# Side-chain substitutions in an antibody Fv against an AsnC/Lrp ligand-binding domain

A loop lysine is the most distinctive residue of this site: in the starting model, the antibody's CDR-H3 pairs acidic side chains with its charge and also hydrogen-bonds to its backbone. It belongs to the target, an archaeal protein containing the ligand-binding domain of the AsnC/Lrp transcription regulators.

Target sequence: MLLQNIFLGRFMVHGYVLITASLGKALEVAEKVSKVKGVKKACAVTGKFDVIAPFEVENLSEVAEVVVKGIHCIEGVCGTQTSICVHCEEH

Starting Fv: VH: QVQLVQSGAEVKKPGASVKVSCKASGYTFTQSWLHWVRQAPGQGLEWMGRISPSDGNTKYAPRLQDRVTMTRDTSTSTVYMELSSLRSEDTAVYYCARESIFKDPEDFYWGQGTTVTVSS VL: DVVMTQSPLSLPVTLGQPASISCKSSQSLKGIFTDRNLNWFQQRPGQSPRRLIYEISNRASGVPDRFSGSGSGTDFTLKISRVEAEDVGVYYCMQDFQTPYTFGQGTRLEIK

Computed backbone of the complex, before any changes:
């Protein structure tokens, strides 16, 4: 359940796409992913994934149709895993 | 180099339907959205909806949702907008506009417009 | 729907002088991750619209640097530092934060 839907008014769906890239392509993929509409930025990272991209779209169907599809159009993207934010703790 | 060429002017009676085409060239058809925006004589711009050419997914303005249908033909790089149950207030110039799925300073290119006149 | 309100609706300007157009949205165009969801379009007489500014302040390709955009949240401004004869037309802001995308009413720029 998305906690943002409890507040008065409509809120955007947001989260992170975790991206695996072709060997040696992480920086190039991060640059191109940062240009996908709905994507705030894209960071090349260490660890299991190569790029992490926070996103924001109007509804759940647009996660697949706009963000994930846009990312998969990029050469060098090998796979994606999408995590939808349920709650974000502020400090 | 992006080109959007729309079909010619139409004259229709109230209650009829119109189908306007928008043929795209000069970019990767499936890596974009095509929007439809209309402009009544002497009036501002009204967004009607968009279609993703790759899978045909659509989003319509709620005011027009019951009357508008957008389709595409990837083999001809063409998008269609059909507006049914026409009224005199639907008289307008209808534009298609291309938006890339990527942020792009050459983006949001408009077709030449198609005049649709609804009169008895 | 997000209502976009432009002012002024009519803008007579002397050649070579600056012009400024305001656009206000009925709600913030800032999301959690995205915050630059405002565009400006120009429609010259008898022509299709063209995009001038995207993401609040970025000039589209081929747009002269006398055009600039600014603002955040609900308040946005298009400025022309020195109006030229070719700038005559109607200017529209548009939000692309959420559907339906909505335009301001338009500002008609004329040379007086």
């Amino acid at each position: 359940m998305l906690l943002q839907n409890i507040f008065l008014g409509r809120f955007m769906v947001h989260g992170y796409v975790l991206i695996t890239a072709s060997l040696g392509k992480a920086l190039e993929v991060a640059e191109k992913v940062s240009k996908v509409k709905g994507v705030k930025k894209a960071c090349a990272v260490t660890g299991k994934f190569d790029v992490i991209a926070p996103f924001e779209v109007e509804n759940l169907s647009e996660v697949a149709e706009v963000v994930v599809k846009g990312i998969h159009c990029i050469e060098g993207v090998c796979g994606t895993q999408t995590s939808i934010c349920v709650h974000c703790e502020e400090h | 180099q992006v080109q959007l060429v729309q079909s010619g002017a139409e004259v229709k009676k109230p209650g009829a339907s119109v189908k306007v085409s928008c043929k795209a060239s000069g970019y990767t058809f499936t890596q974009s959205w095509l929007h439809w925006v209309r402009q009544a004589p002497g009036q501002g711009l009204e967004w009607m909806g968009r279609i993703s050419p790759s899978d045909g997914n659509t989003k319509y303005a709620p005011r027009l949702q019951d009357r508008v249908t957008m389709t595409r033909d990837t083999s001809t790089s063409t998008v269609y907008m059909e507006l049914s149950s026409l009224r005199s207030e639907d008289t307008a110039v209808y534009y298609c506009a291309r938006e890339s799925i990527f942020k792009d300073p050459e983006d949001f290119y408009w077709g030449q417009g198609t005049t649709v006149t609804v009169s008895s | 729907d997000v209502v976009m309100t432009q002012s002024p609706l009519s803008l007579p300007v002397t050649l070579g002088q600056p012009a400024s157009i305001s656009c206000k949205s009925s709600q913030s165009l800032k999301g959690i991750f995205t915050d630059r969801n405002l565009n400006w379009f120009q429609q010259r007489p008898g022509q299709s619209p063209r995009r001038l500014i995207y993401e609040i302040s970025n000039r589209a390709s081929g747009v002269p640097d006398r055009f600039s955009g600014s603002g955040s949240g609900t308040d946005f401004t298009l400025k022309i530092s020195r109006v030229e004869a070719e700038d005559v037309g109607v200017y529209y802001c548009m939000q692309d934060f959420q559907t339906p995308y909505t335009f301001g009413q338009g500002t008609r720029l004329e040379i007086k």

All structures and changes in binding described here are predicted, and none is measured. Residues are numbered sequentially along each chain, not by an antibody scheme, and those of the antibody are marked VH or VL. Each step is compared with the baseline, the best design up to that point.

## 1. VH Q31→D

VH Q31→D, in CDR-H1, leaves predicted binding unchanged. The glutamine only grazes target C73, and the aspartate only grazes target K69 and C73. The new charge forms no salt bridge with the lysine, perhaps because the position is too peripheral. The baseline stands.

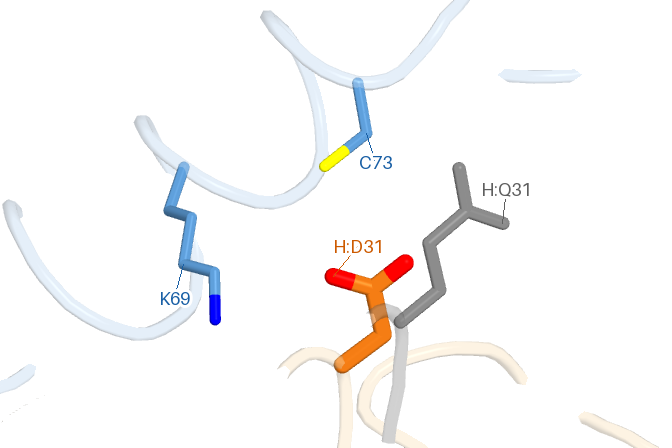
VH Q31→D near target K69 and C73, with the old side chain gray, the new one orange and target residues blue. The close-ups each come from a single predicted structure, whose polar contacts are dashed; the text follows the consensus of the predictions, so the two can differ.

## 2. VH F102→W

The CDR-H3 substitution VH F102→W ranks worse. Phenylalanine rests against the hydrophobic side chains of target V36 and I74, whereas tryptophan cannot be placed reliably. The larger indole may not fit this patch, and phenylalanine stays.

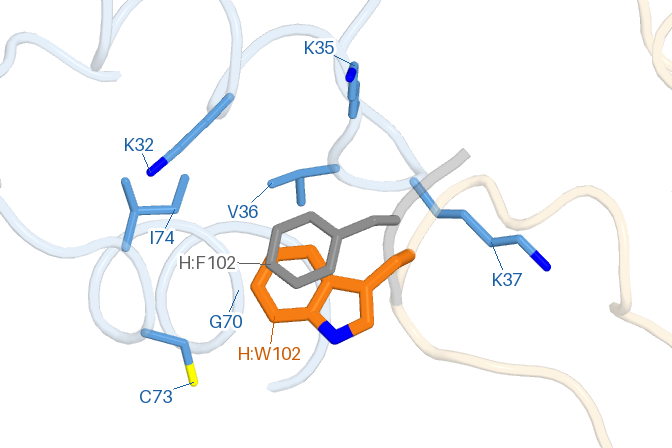
VH F102→W among target residues including V36, G70, C73 and I74.

## 3. VL T99→I

With VL T99→I in CDR-L3, the Fv is predicted to bind more weakly. Threonine hydrogen-bonds to target E58 through both backbone and side chain. The placement of isoleucine is uncertain, but it has no hydroxyl to offer the glutamate, a plausible cause of the loss. The substitution is dropped.

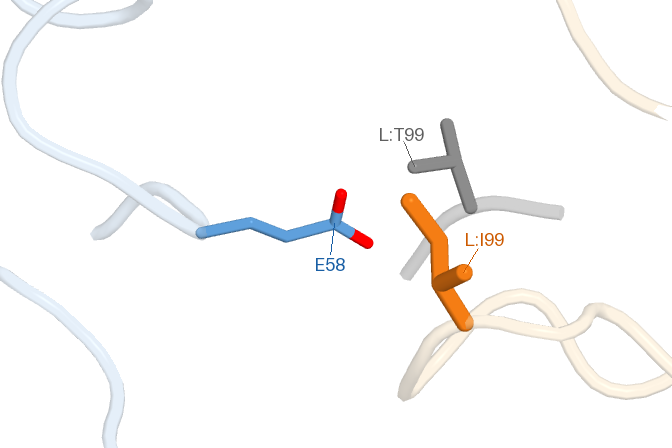
VL T99→I beside target E58.

## 4. VL F97→I

VL F97→I, also in CDR-L3, is predicted to be harmful. The aromatic ring lies against target M12, and the model finds no dependable position for its replacement. A shorter, branched side chain may reach the methionine poorly despite being hydrophobic. The baseline keeps phenylalanine.

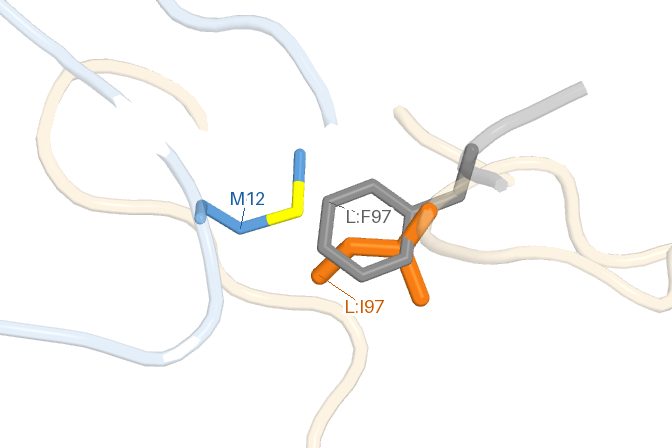
VL F97→I beside target M12.

## 5. VL T34→V

Predicted binding is unchanged by VL T34→V in CDR-L1. Threonine makes backbone and side-chain hydrogen bonds to target E56. Valine, similar in shape but nonpolar, gives these up and leans on target K40. The new packing may roughly repay the lost bonds, and the substitution is not adopted.

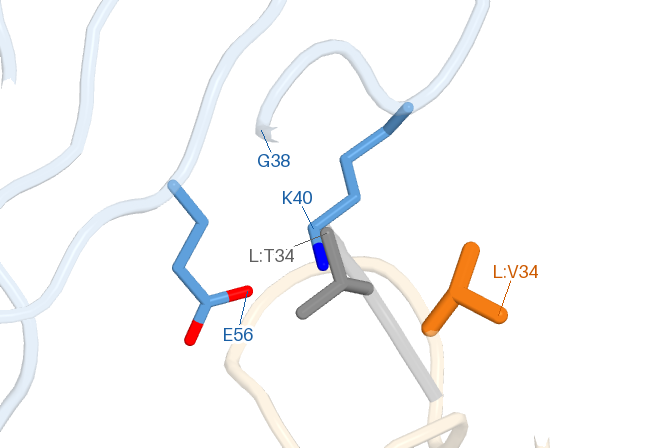
VL T34→V with target G38, K40 and E56.

## 6. VL I32→Y

VL I32→Y, in CDR-L1, ranks better. Tyrosine preserves isoleucine's packing against target H14 and its backbone hydrogen bond to target E56, and extends to target C88. Elsewhere, VL T99 gains a backbone hydrogen bond to target R10. The longer aromatic side chain probably helps by covering more surface. This design becomes the baseline.

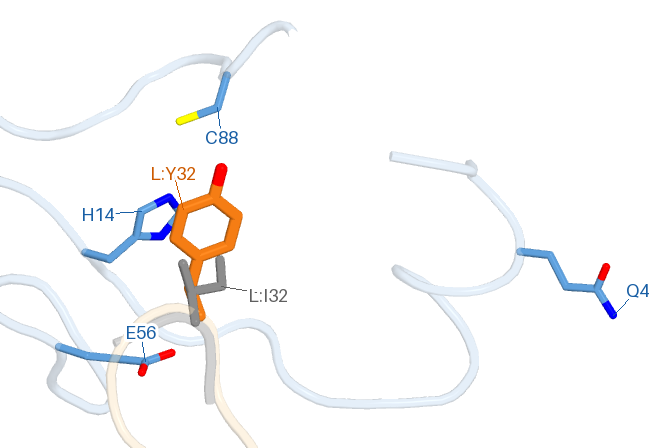
VL I32→Y with target Q4, H14, E56 and C88.

## 7. VL F97→L

VL F97→L ranks far worse and is discarded. Where phenylalanine meets target M12, leucine has no well-defined placement. As with isoleucine, a branched aliphatic group seems to lack the reach or shape this contact needs, although the contacts do not explain why the penalty is larger here.

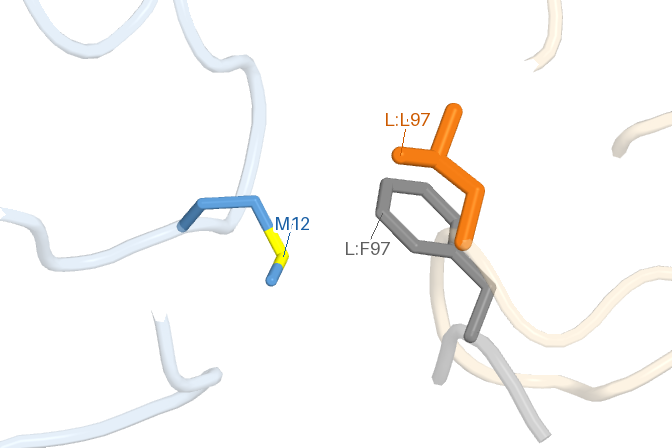
VL F97→L beside target M12.

## 8. VL Q98→L

The Fv carrying VL Q98→L in CDR-L3 is predicted to bind more tightly. In the baseline, glutamine packs against target R10; leucine lies against both R10 and E58 of the target. Charged residues have nonpolar methylene stems, which may be what suits leucine here. The substitution is carried forward.

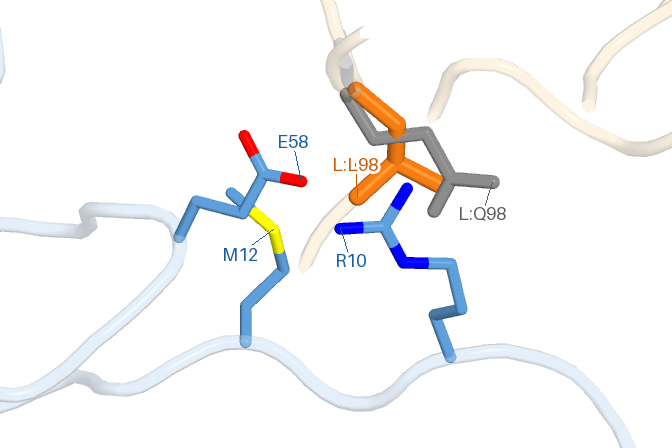
VL Q98→L with target R10, M12 and E58.

## 9. VL L98→G/T99→R

Predicted binding is greatly reduced by VL L98→G/T99→R. Glycine loses leucine's packing against target R10 and E58, retaining only a faint contact with the former. Arginine forms salt bridges with target E58 and E62 but gives up threonine's hydrogen bonds to E58. Meanwhile VH K59 loses its bridges to those same glutamates, and VH R50 gains one to target E65.

The new arginine thus appears to displace an existing partner, and glycine may also loosen the loop. Neither substitution is tested alone, so the loss cannot be assigned to one. Both are rejected.

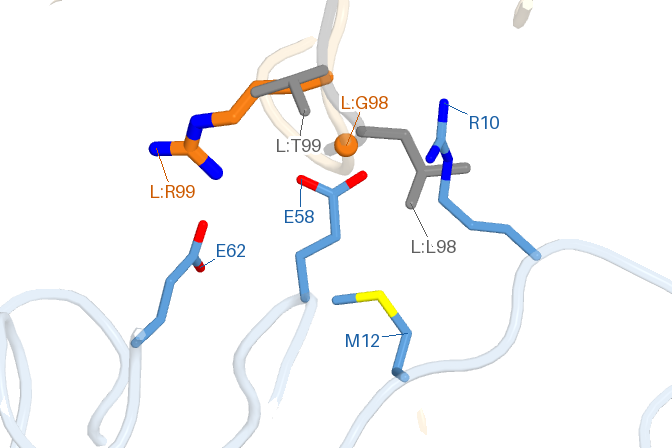
VL L98→G/T99→R with target R10, M12, E58 and E62.

## 10. VL T34→I

VL T34→I is superior by the score. Isoleucine sacrifices the side-chain hydrogen bond to target E56 but keeps the backbone one, and packs against target G38 and K40. One carbon larger than valine, it plausibly buries enough surface to turn an even trade into a gain. This holds even though the VH S54 hydrogen bond to target K69 and the VL D35 salt bridge to target K40 disappear. Isoleucine joins the baseline.

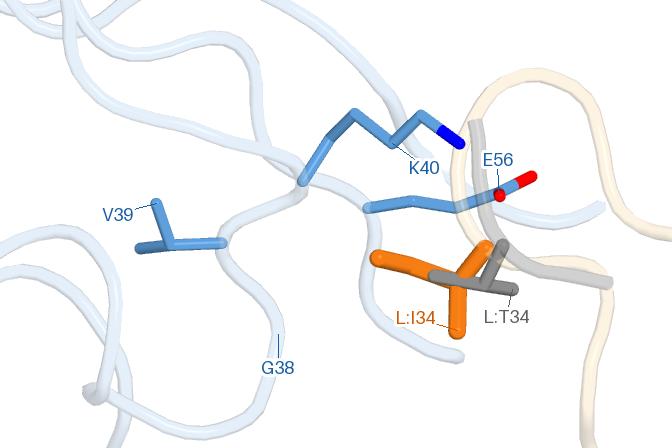
VL T34→I with target G38, V39, K40 and E56.

## 11. VH S52→F

VH S52→F, in CDR-H2, ranks about level with the baseline. Serine has no persistent target contact at this stage, while phenylalanine rests on target K69. Packing also appears between VH W33 and target E65, VH F102 and target G70, and VL I34 and target E56. It is lost between VH E99 and target K37 and between VL T99 and target E58. These shifts may cancel, and serine is retained.

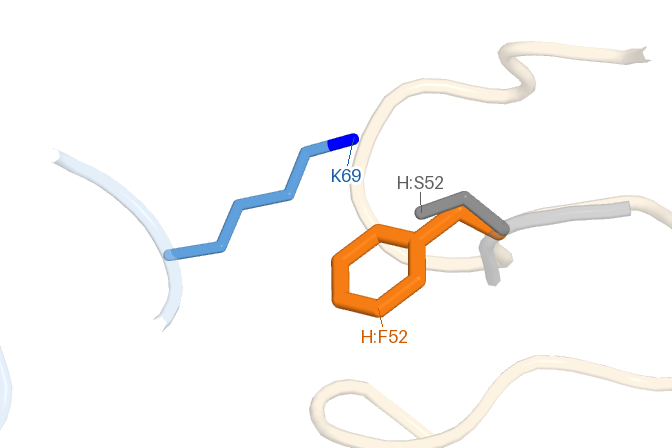
VH S52→F beside target K69.

## 12. VH S54→G

VH S54→G is predicted to be harmless but brings no gain. This CDR-H2 serine now only brushes target K69, and glycine makes no lasting contact, although VH N57 acquires a hydrogen bond to target E65. The serine side chain appears to contribute little. The baseline is kept.

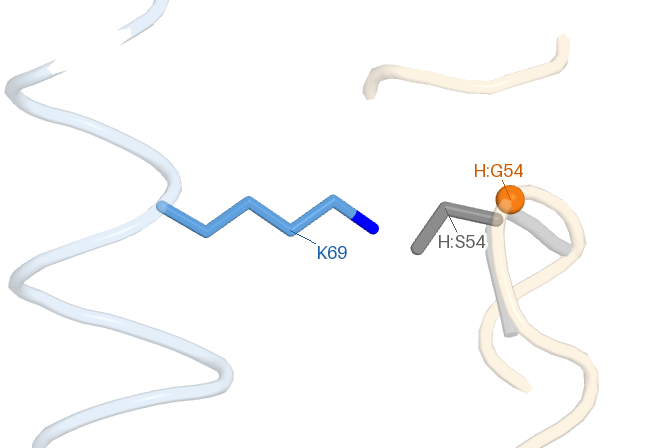
VH S54→G near target K69.

## 13. VH N57→R

After VH N57→R, again in CDR-H2, predicted binding is unchanged. Asparagine scarcely reaches target E65, whereas arginine packs against it and forms a salt bridge. The cost of desolvating and ordering a long charged side chain may offset that attraction. Arginine is not carried forward.

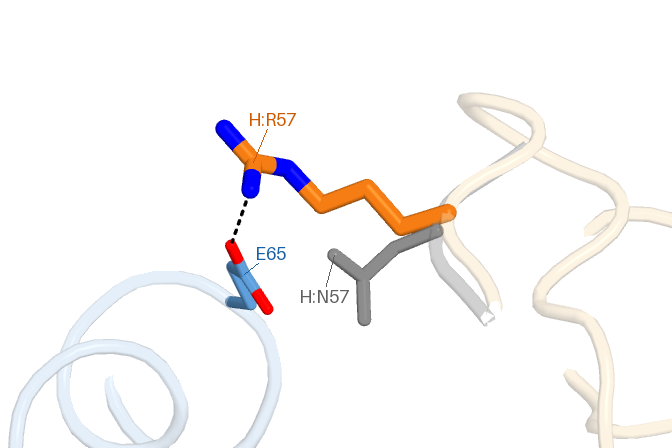
VH N57→R beside target E65.

## 14. VH I101→W / VL T99→S

The pair VH I101→W / VL T99→S is predicted to be helpful. In CDR-H3, tryptophan keeps the backbone-to-backbone hydrogen bond with target K37 and adds packing against K69 and G70 of the target helix, where glycine plausibly leaves room for a broad ring. In CDR-L3, serine loses threonine's packing against target E58 but preserves the hydrogen bonds to target R10 and E58. VH F102 also gains contact with target C73, and VL I34 with target E56.

The individual contributions cannot be separated, and both substitutions enter the baseline.

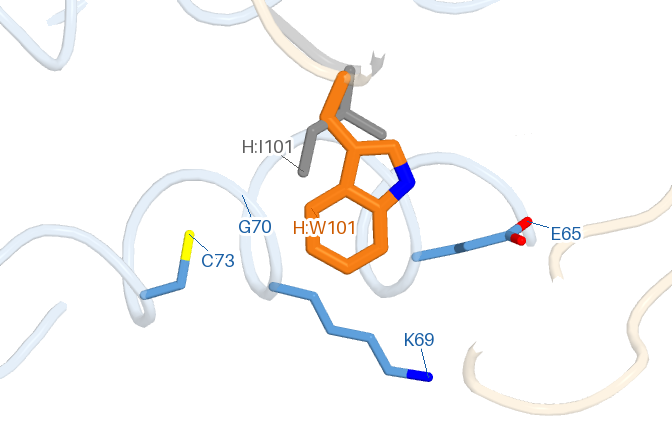
VH I101→W with target E65, K69, G70 and C73.

## 15. VL F97→M

VL F97→M ranks about the same as the baseline. Methionine maintains phenylalanine's contact with target M12. Its long, flexible chain may supply the reach that isoleucine and leucine lack, suggesting that aromaticity is not essential here. Phenylalanine remains in place.

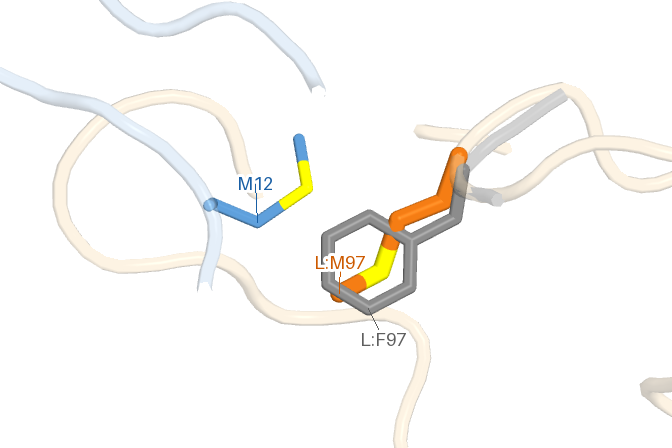
VL F97→M beside target M12.

## The final design

The best design is that of step 14, which carries VH I101→W and VL I32→Y/T34→I/Q98→L/T99→S. It ranks far better than the starting Fv, and its interface is predicted with confidence.

Final Fv: VH: QVQLVQSGAEVKKPGASVKVSCKASGYTFTQSWLHWVRQAPGQGLEWMGRISPSDGNTKYAPRLQDRVTMTRDTSTSTVYMELSSLRSEDTAVYYCARESWFKDPEDFYWGQGTTVTVSS VL: DVVMTQSPLSLPVTLGQPASISCKSSQSLKGYFIDRNLNWFQQRPGQSPRRLIYEISNRASGVPDRFSGSGSGTDFTLKISRVEAEDVGVYYCMQDFLSPYTFGQGTRLEIK

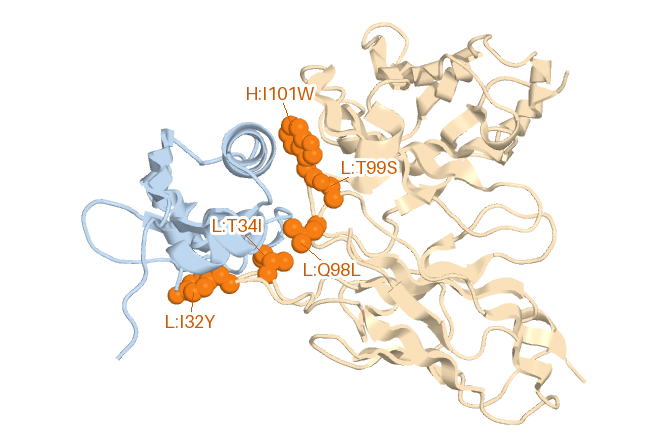
The whole final complex, with the target pale blue, the Fv pale orange and the side chains that differ from the start as orange spheres.

## What this target wants from a binder

The predictions favor added packing around a preserved set of hydrogen bonds and salt bridges. In the final model, acidic VH E99 and D107 hold the loop lysine, target K37, while basic VH R50 and K59 meet the acidic patch of target E58 and E62. These antibody charges are not themselves varied. In CDR-H3, phenylalanine is favored at VH 102 against target V36 and I74, and tryptophan at VH 101 is favored in combination with serine at VL 99.

In CDR-L1, the preference is for tyrosine at VL 32, which in the final model also hydrogen-bonds to target E90, and for isoleucine at VL 34. They flank the broadly packed VL F33 and keep their backbone bonds to target E56. CDR-L3 fares best with phenylalanine or methionine at VL 97, leucine at VL 98 and a small hydroxyl side chain at VL 99.

The predictions disfavor tryptophan at VH 102, branched aliphatic residues at VL 97, isoleucine at VL 99, and glycine at VL 98 combined with arginine at VL 99. The substitutions tried at VH 31, 52, 54 and 57 bring no predicted gain, even where they add packing or a salt bridge.